# Designing a minibinder for a branched-chain amino acid aminotransferase

The target is branched-chain amino acid aminotransferase from a Bacteroidota bacterium.

Target sequence: MENIDWKNLPFGYLKTDWNIRCYFRNGKWGELETSSSEYVNIHIAATGLHYGQEAFEGMKAFRGKDGKVRVFRWNENAERFRRSAAGIRMAEVPEEIFKEAVWKAIGMNERFIPPYGSDAALYVRPVMFGTGAEVGVKPAKEYLFIVFVTPVGRHI

Starting binder: MTLEDLLQIARINRQAILNVFRDMRRQDRIQRAFDESDDPEGFDPDDVEEEDDEEADRNDPELQQALRDHEELMARELRNLLAFQ

The two are predicted to dock like this:
Amino acid sequence: MENIDWKNLPFGYLKTDWNIRCYFRNGKWGELETSSSEYVNIHIAATGLHYGQEAFEGMKAFRGKDGKVRVFRWNENAERFRRSAAGIRMAEVPEEIFKEAVWKAIGMNERFIPPYGSDAALYVRPVMFGTGAEVGVKPAKEYLFIVFVTPVGRHI
Amino acid sequence: MTLEDLLQIARINRQAILNVFRDMRRQDRIQRAFDESDDPEGFDPDDVEEEDDEEADRNDPELQQALRDHEELMARELRNLLAFQ
């Protein structure tokens, strides 16, 4: 039974049905993958673990009175995500991959999208971190890009 | 240089924390304005009144805690790096 109390959402992370993943290997991005797991397998020497080589963004998806789900200004988040990655010498996620991953993550978690009038939204978290093993503080050669979602109440 | 790279990562990640919290507040304002609008198809989020980011940041206790946690984590990682040498 999925009776979500939109007025009393948990503070923090609530498990949803799916997250979207994309690996960067051999100089290129792979296909989008779906996962129902909240966990990743990561090399113990991964740069994301040791040096914080990661980038992240935050967006909200919300349902309007017309029934449509919107994410306002998502392209600004996509561009900023690329700038953050470039600034710490990570692979950049192309806008098309970012867009596809975000909307797929939203669509595959439809039941978690708060209804109009709830004062809640579906938080969308694009995140990427280095998964390649490196000795010393060096950029990884492999990355994992994930988009996961979780319903949240109004911030503040 | 190892230290310079760590400092750059710390700076970029700190800015990402600021951006996300400011965007969460902005998205709340946009959602409120959109829900009050009579014209969903004509709604322009650029018409939503901006806030003073620095003042709003000071009044955002979750942001302030996140910034303190980030700075403490980075200081600890630096000490560990130097002590390991």

Every structure and binding effect described here is a computed prediction, not a measurement.

## Along the binder's first helix

The first variant swaps the binder's leucine 6 to phenylalanine and arginine 26 to histidine. Leu6 has no consistent target contact, while Arg26 lies against the target's like-charged Arg73 and forms a salt bridge with Glu76. Does this enhance affinity, reduce it or leave it alone?

The prediction is neutral, so the starting design remains the current lead. Phe6 finds no lasting partner, and His26 hydrogen-bonds to Arg73. Losing both a repulsion and a salt bridge may be an even trade.

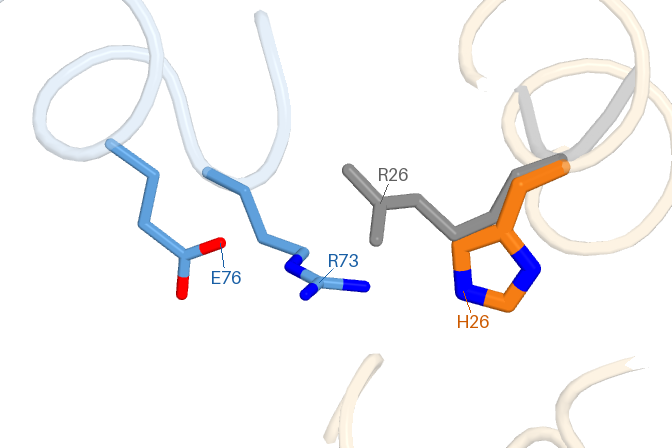
Arginine 26 to histidine beside the target's Arg73 and Glu76, with the old side chain in gray, the new one in orange and target residues in blue. Dashes in these pictures mark polar contacts in a single prediction; the discussion ignores those that don't recur across predictions.

Next come aspartate 23 to glutamine and aspartate 28 to asparagine. The binder's Asp23 sits near the target's Glu57, hydrogen-bonds to Asn77 and pairs with Arg80. Asp28 pairs with the target's Lys60, touches Arg154 and hydrogen-bonds to the backbone of His155. Would this variant bind better or worse than the current lead?

Far worse, by prediction, and the binder cannot be placed reliably. Removing two salt bridges at once is a plausible cause, though neither swap can be singled out.

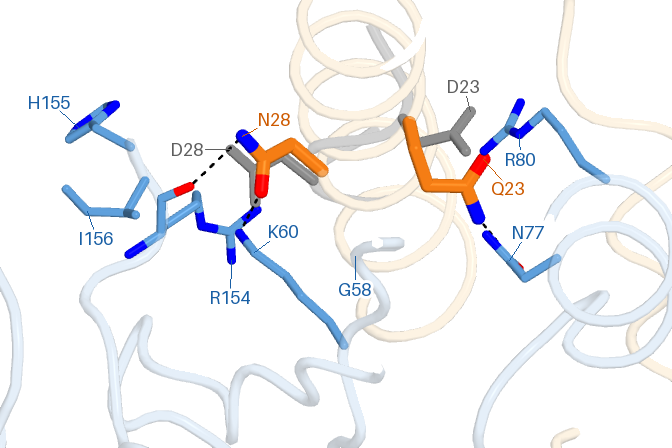
Aspartate 23 to glutamine and aspartate 28 to asparagine, with target residues including Lys60, Asn77, Arg80 and His155.

The binder's Asp35 rests against the target's Tyr116 and makes backbone hydrogen bonds to it and Lys65. Is it true that swapping aspartate 35 to asparagine would impair recognition?

No, predicted recognition stays steady. Asn35 loses the Lys65 bond but keeps both Tyr116 contacts, suggesting that the charge is dispensable.

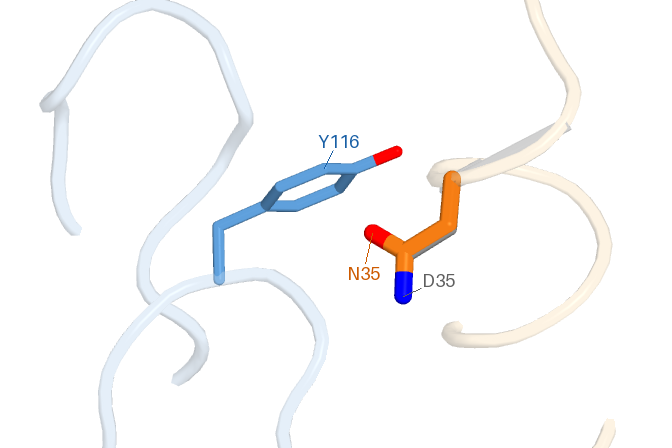
Aspartate 35 to asparagine beside the target's Tyr116.

The binder's Met24 nestles against the target's Tyr123 and His155. Is methionine 24 to lysine a gain, a loss or neutral?

It is a large predicted loss, with no dependable bound structure. Lysine probably forces a charge into a spot suited to a nonpolar chain, close to the target's positive Lys60.

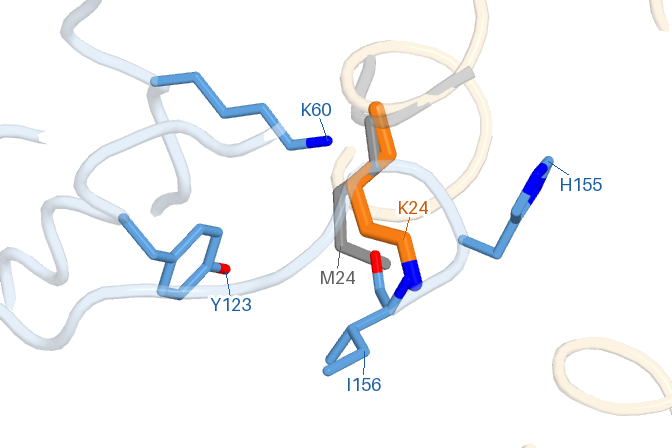
Methionine 24 to lysine among the target's Lys60, Tyr123, His155 and Ile156.

The binder's Gln31 touches the target's Phe62 and hydrogen-bonds to the backbone of Ala120. Is there any benefit from glutamine 31 to tyrosine?

Neither benefit nor harm is predicted, and the current lead stands. Tyr31 keeps the Phe62 contact and bonds to the backbone of Arg63 instead, apparently a fair exchange.

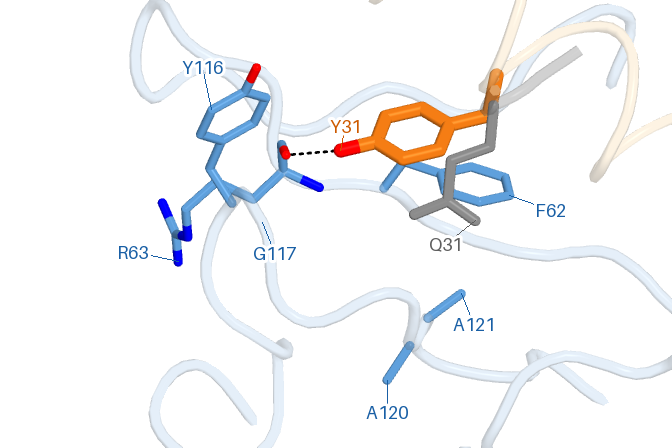
Glutamine 31 to tyrosine near the target's Phe62, Arg63 and Ala120.

Near the start of the helix, the binder's Asp5 forms a salt bridge with the target's Arg89. Does aspartate 5 to proline make a better, worse or equivalent binder?

A worse one, computationally. Pro5 touches the target's Val137 but cannot pair with Arg89. The missing bridge is the likely cost, and proline may also disturb the helix.

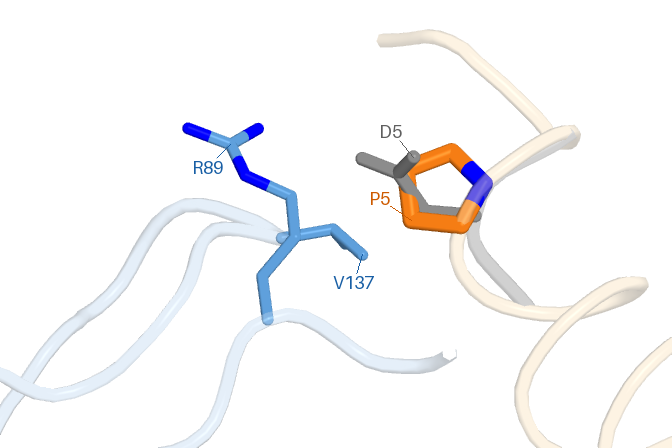
Aspartate 5 to proline with the target's Arg89 and Val137.

The binder's Phe21 leans on the target's His155. Does phenylalanine 21 to tryptophan raise affinity, lower it or do neither?

Predicted affinity falls. Trp21 meets the target's Ile156 instead, and the binder's Met24, Arg25 and Glu62 all lose touch with His155. The larger ring seems to disrupt the cluster around that histidine.

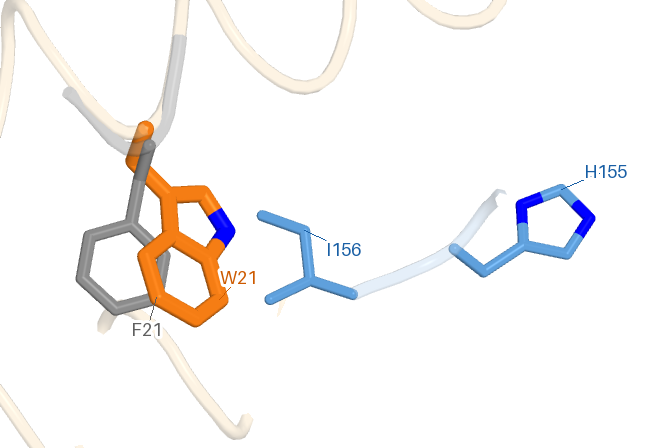
Phenylalanine 21 to tryptophan beside the target's His155 and Ile156.

Leucine 6 to phenylalanine now appears alone, at a binder position with no regular target partner. Would it bind better or worse than the current lead?

Neither: predicted binding is about the same. Phe6 makes no persistent contact either, so the extra bulk presumably goes unused. The starting design still leads.

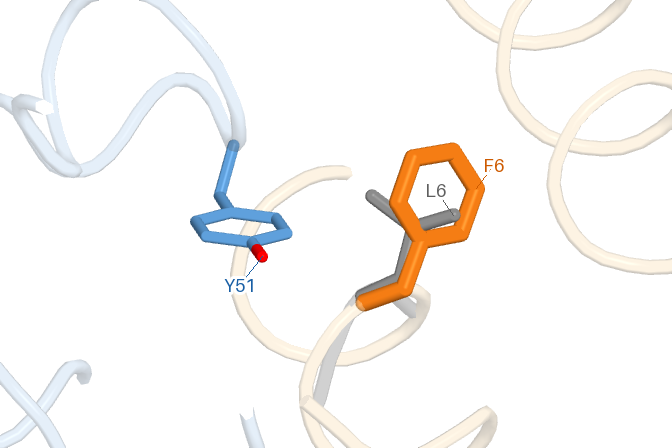
Leucine 6 to phenylalanine with the target's Tyr51.

## Around the target's Lys60, Phe62 and Tyr116

The binder's Gln27 lies against the target's Lys60 and hydrogen-bonds to the backbone of Phe72. Would glutamine 27 to methionine impair recognition?

No, predicted recognition improves, and this variant becomes the current lead. Met27 gives up the hydrogen bond but touches both Lys60 and Phe62, while the binder's Met24 gains contacts with the target's Gly58, Met59 and Lys60. A flexible, nonpolar chain appears to suit this aromatic neighborhood, even though the binder's Arg26 loses its bridge to the target's Glu76.

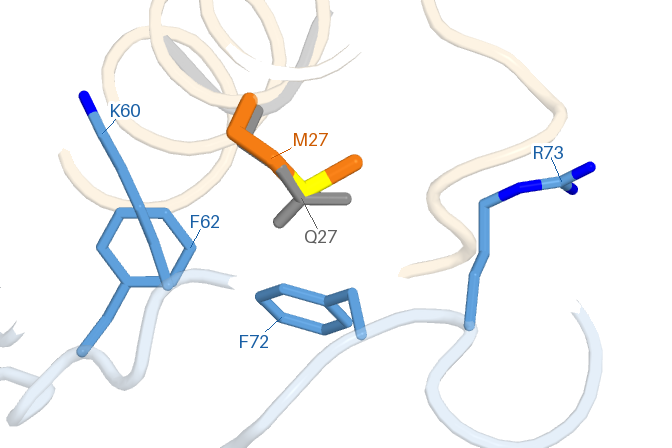
Glutamine 27 to methionine among the target's Lys60, Phe62, Phe72 and Arg73.

With the binder's Met27 now against the target's Lys60 and Phe62, is methionine 27 to tryptophan a gain, a loss or neutral?

The prediction is a large loss. Trp27 reaches Met59 and Phe72 as well, but the binder's Val20 and Met24 both leave the target's Gly58. The rigid ring may wedge the helix away, so touching more residues need not mean fitting better.

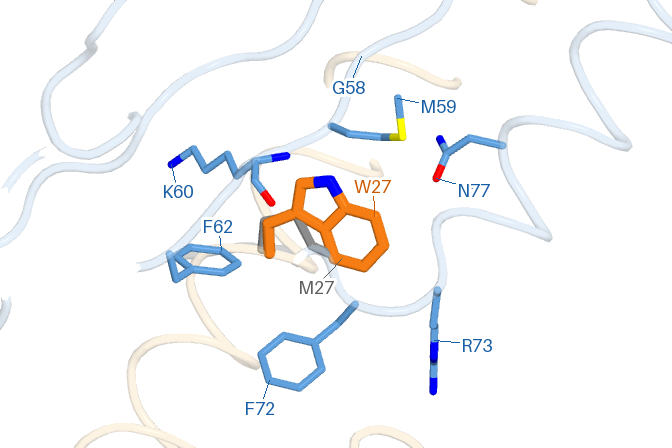
Methionine 27 to tryptophan with target residues including Gly58, Met59, Lys60, Phe62 and Phe72.

The binder's Asp28 still pairs with the target's Lys60, touches Arg154 and bonds to the His155 backbone. Does aspartate 28 to asparagine, by itself, bring any benefit?

It is expected neither to help nor to hurt, and is not kept. Asn28 hydrogen-bonds to Lys60 and the backbone of Arg154, which seems to compensate for the charge. That casts suspicion on position 23 in the earlier double swap, although the current lead has since changed.

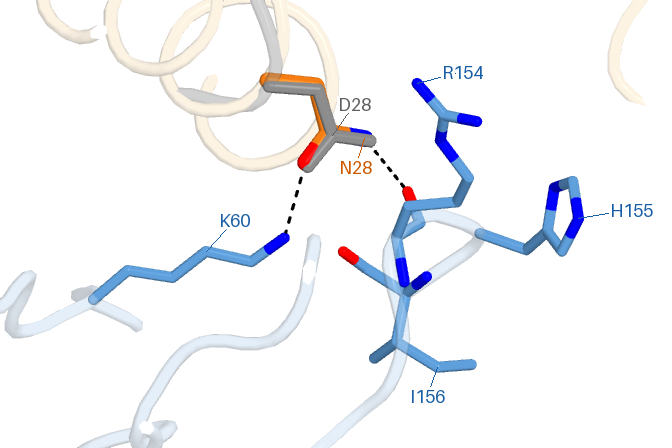
Aspartate 28 to asparagine beside the target's Lys60, Arg154 and His155.

The binder's Asp35 retains its backbone bonds to the target's Lys65 and Tyr116, and still rests on the latter. Is aspartate 35 to histidine better, worse or equivalent?

Worse, in the prediction. His35 keeps the Tyr116 contacts, adds Gly117 and loses the Lys65 bond. Asparagine loses that bond harmlessly, so the ring's bulk is a likelier cause.

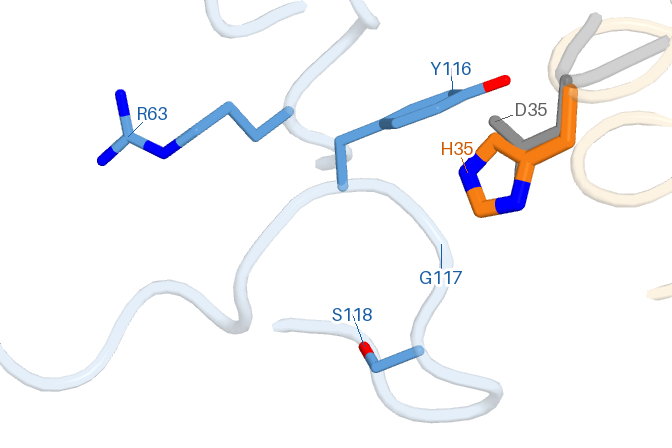
Aspartate 35 to histidine near the target's Tyr116 and Gly117.

## Both ends of the first helix, and the third helix

The binder's Ile9 sits against the target's Tyr51 and Ile88. Is isoleucine 9 to leucine affinity-enhancing, affinity-reducing or neutral?

It reduces predicted affinity. Leu9 touches the same pair, but the binder's Asn13 loses its hydrogen bond to the target's Gly52 backbone, and Met1 loses its backbone bond to the target's Gly136. Moving one branch point may be enough to shift the helix.

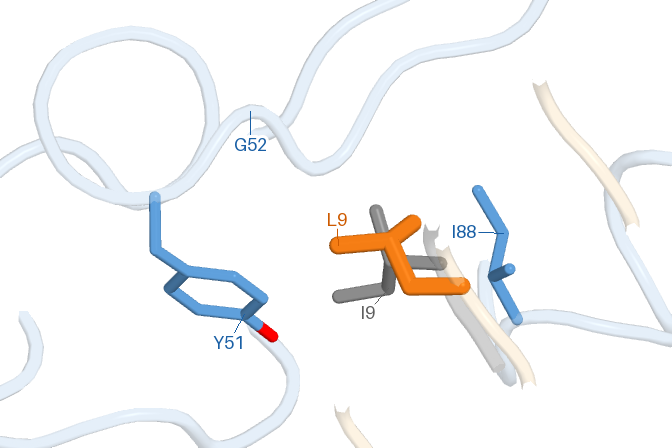
Isoleucine 9 to leucine with the target's Tyr51, Gly52 and Ile88.

Another variant combines aspartate 35 to asparagine with glutamate 62 to alanine. The binder's Asp35 engages the target's Lys65 and Tyr116, while Glu62, in the binder's third helix, touches the target's His155. Would it bind better or worse than the current lead?

Better, by prediction, and both swaps are carried forward. Asn35 keeps the Tyr116 contacts, Ala62 only grazes His155, and the target's Phe62 trades contact with the binder's Met27 for Phe34. Asn35 alone is neutral in the starting design, which hints at a role for Ala62, but that swap is never isolated and the contacts offer no clear explanation.

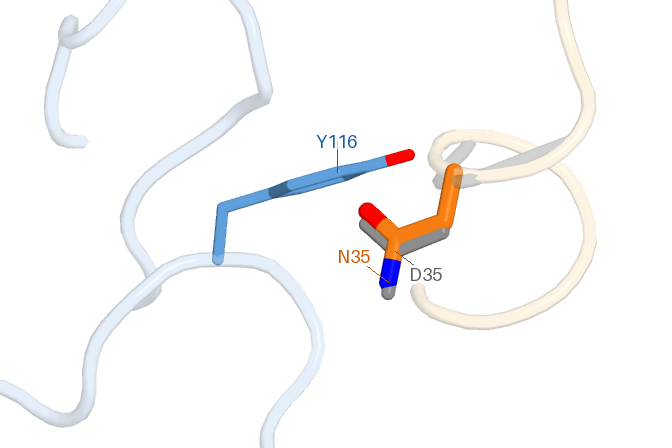
Aspartate 35 to asparagine next to the target's Tyr116.

In the current lead, the binder's Arg26 sits near the target's like-charged Arg73, without a salt bridge. Would arginine 26 to histidine impair recognition here?

Yes, recognition is predicted to suffer. His26 again hydrogen-bonds to Arg73, so the contacts don't explain the decline. The same swap is neutral alongside Phe6 in the starting design, suggesting that its effect depends on the surrounding sequence.

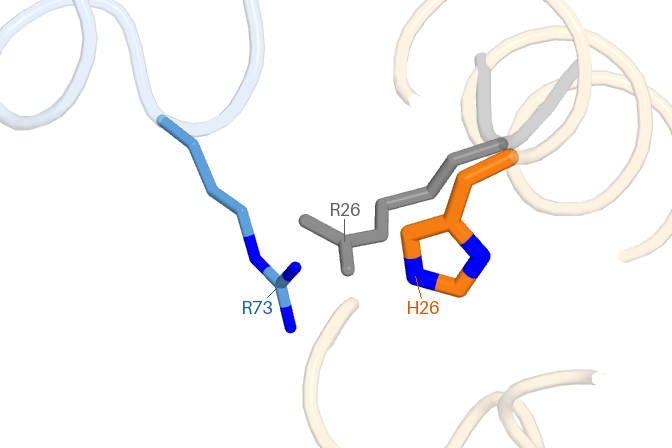
Arginine 26 to histidine beside the target's Arg73.

In the binder's third helix, Glu77 only brushes the target's His50. Is glutamate 77 to arginine a gain, a loss or neutral?

A predicted gain, making this the current lead. Arg77 hydrogen-bonds to the backbones of the target's Leu49 and His50 and lies against Tyr51, while the binder's Met1 regains its bond to the target's Gly136. Arginine is long and can donate hydrogen bonds to backbone carbonyls, which probably gives it a hold that glutamate lacks.

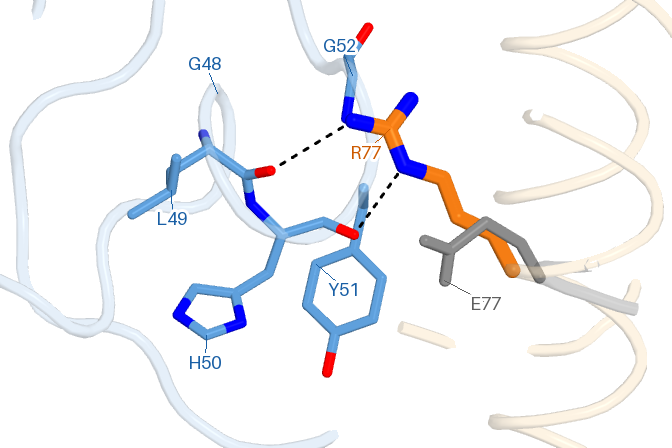
Glutamate 77 to arginine with target residues including Leu49, His50 and Tyr51.

The binder's Ala16 touches the target's Phe56, and Asn35 rests on the target's Tyr116. Is there any benefit from alanine 16 to leucine together with asparagine 35 to threonine?

None: the pair is a large predicted liability. Leu16 touches Ala55 as well as Phe56, and Thr35 stays on Tyr116 with a backbone bond, but the binder's first two residues lose contacts, including the bond to the target's Gly136. Leucine may crowd a tight spot, or branched threonine may strain the helix; their effects cannot be separated.

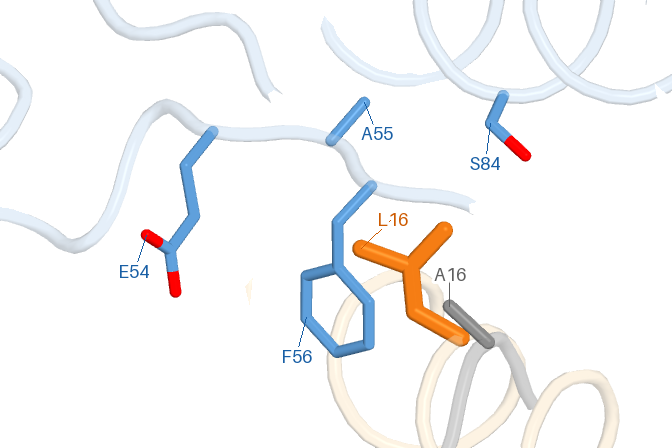
Alanine 16 to leucine near the target's Ala55 and Phe56.

## What this target wants from a binder

The best design carries Met27, Asn35, Ala62 and Arg77. It is predicted to bind far better than the start, with a confidently modelled interface.

Final binder: MTLEDLLQIARINRQAILNVFRDMRRMDRIQRAFNESDDPEGFDPDDVEEEDDEEADRNDPALQQALRDHEELMARRLRNLLAFQ

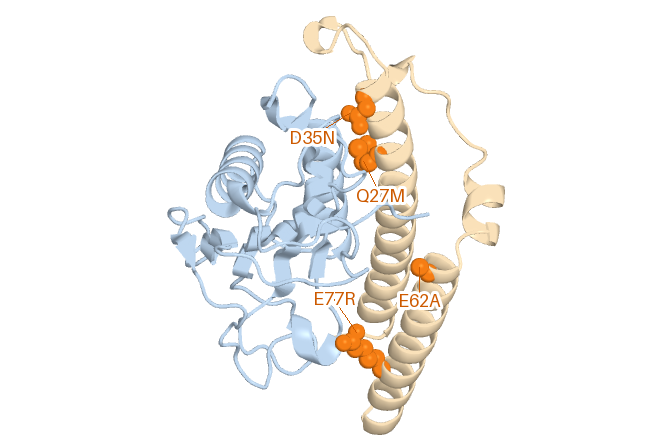
The final complex, with the target in pale blue, the binder in pale orange and side chains that differ from the start as orange spheres.

The predictions favor a long helix with closely fitted nonpolar side chains. The binder's Ile9 sits by the target's Ile88, Ala16 and Val20 by Phe56, Phe21 by His155, Met24 by Tyr123, and Met27 by Lys60 and Phe62. Farther along, the binder's Ile30 and Phe34 cover the target's Phe72.

Around that core, the predictions favor keeping the binder's Asp5 and Asp23 opposite the target's Arg89 and Arg80, and retaining arginine at 26. Position 28 accepts aspartate or asparagine, 31 accepts glutamine or tyrosine, and 35 suits aspartate or asparagine. Arginine at binder position 77 adds an anchor on the target's backbone at Leu49 and His50.

They disfavor lysine at binder position 24, tryptophan at 21 or 27, leucine at 9, proline at 5 and histidine at 35. Neutralizing both 23 and 28, or combining Leu16 with Thr35, is also best avoided. On this surface, the right shape appears to count for more than extra bulk.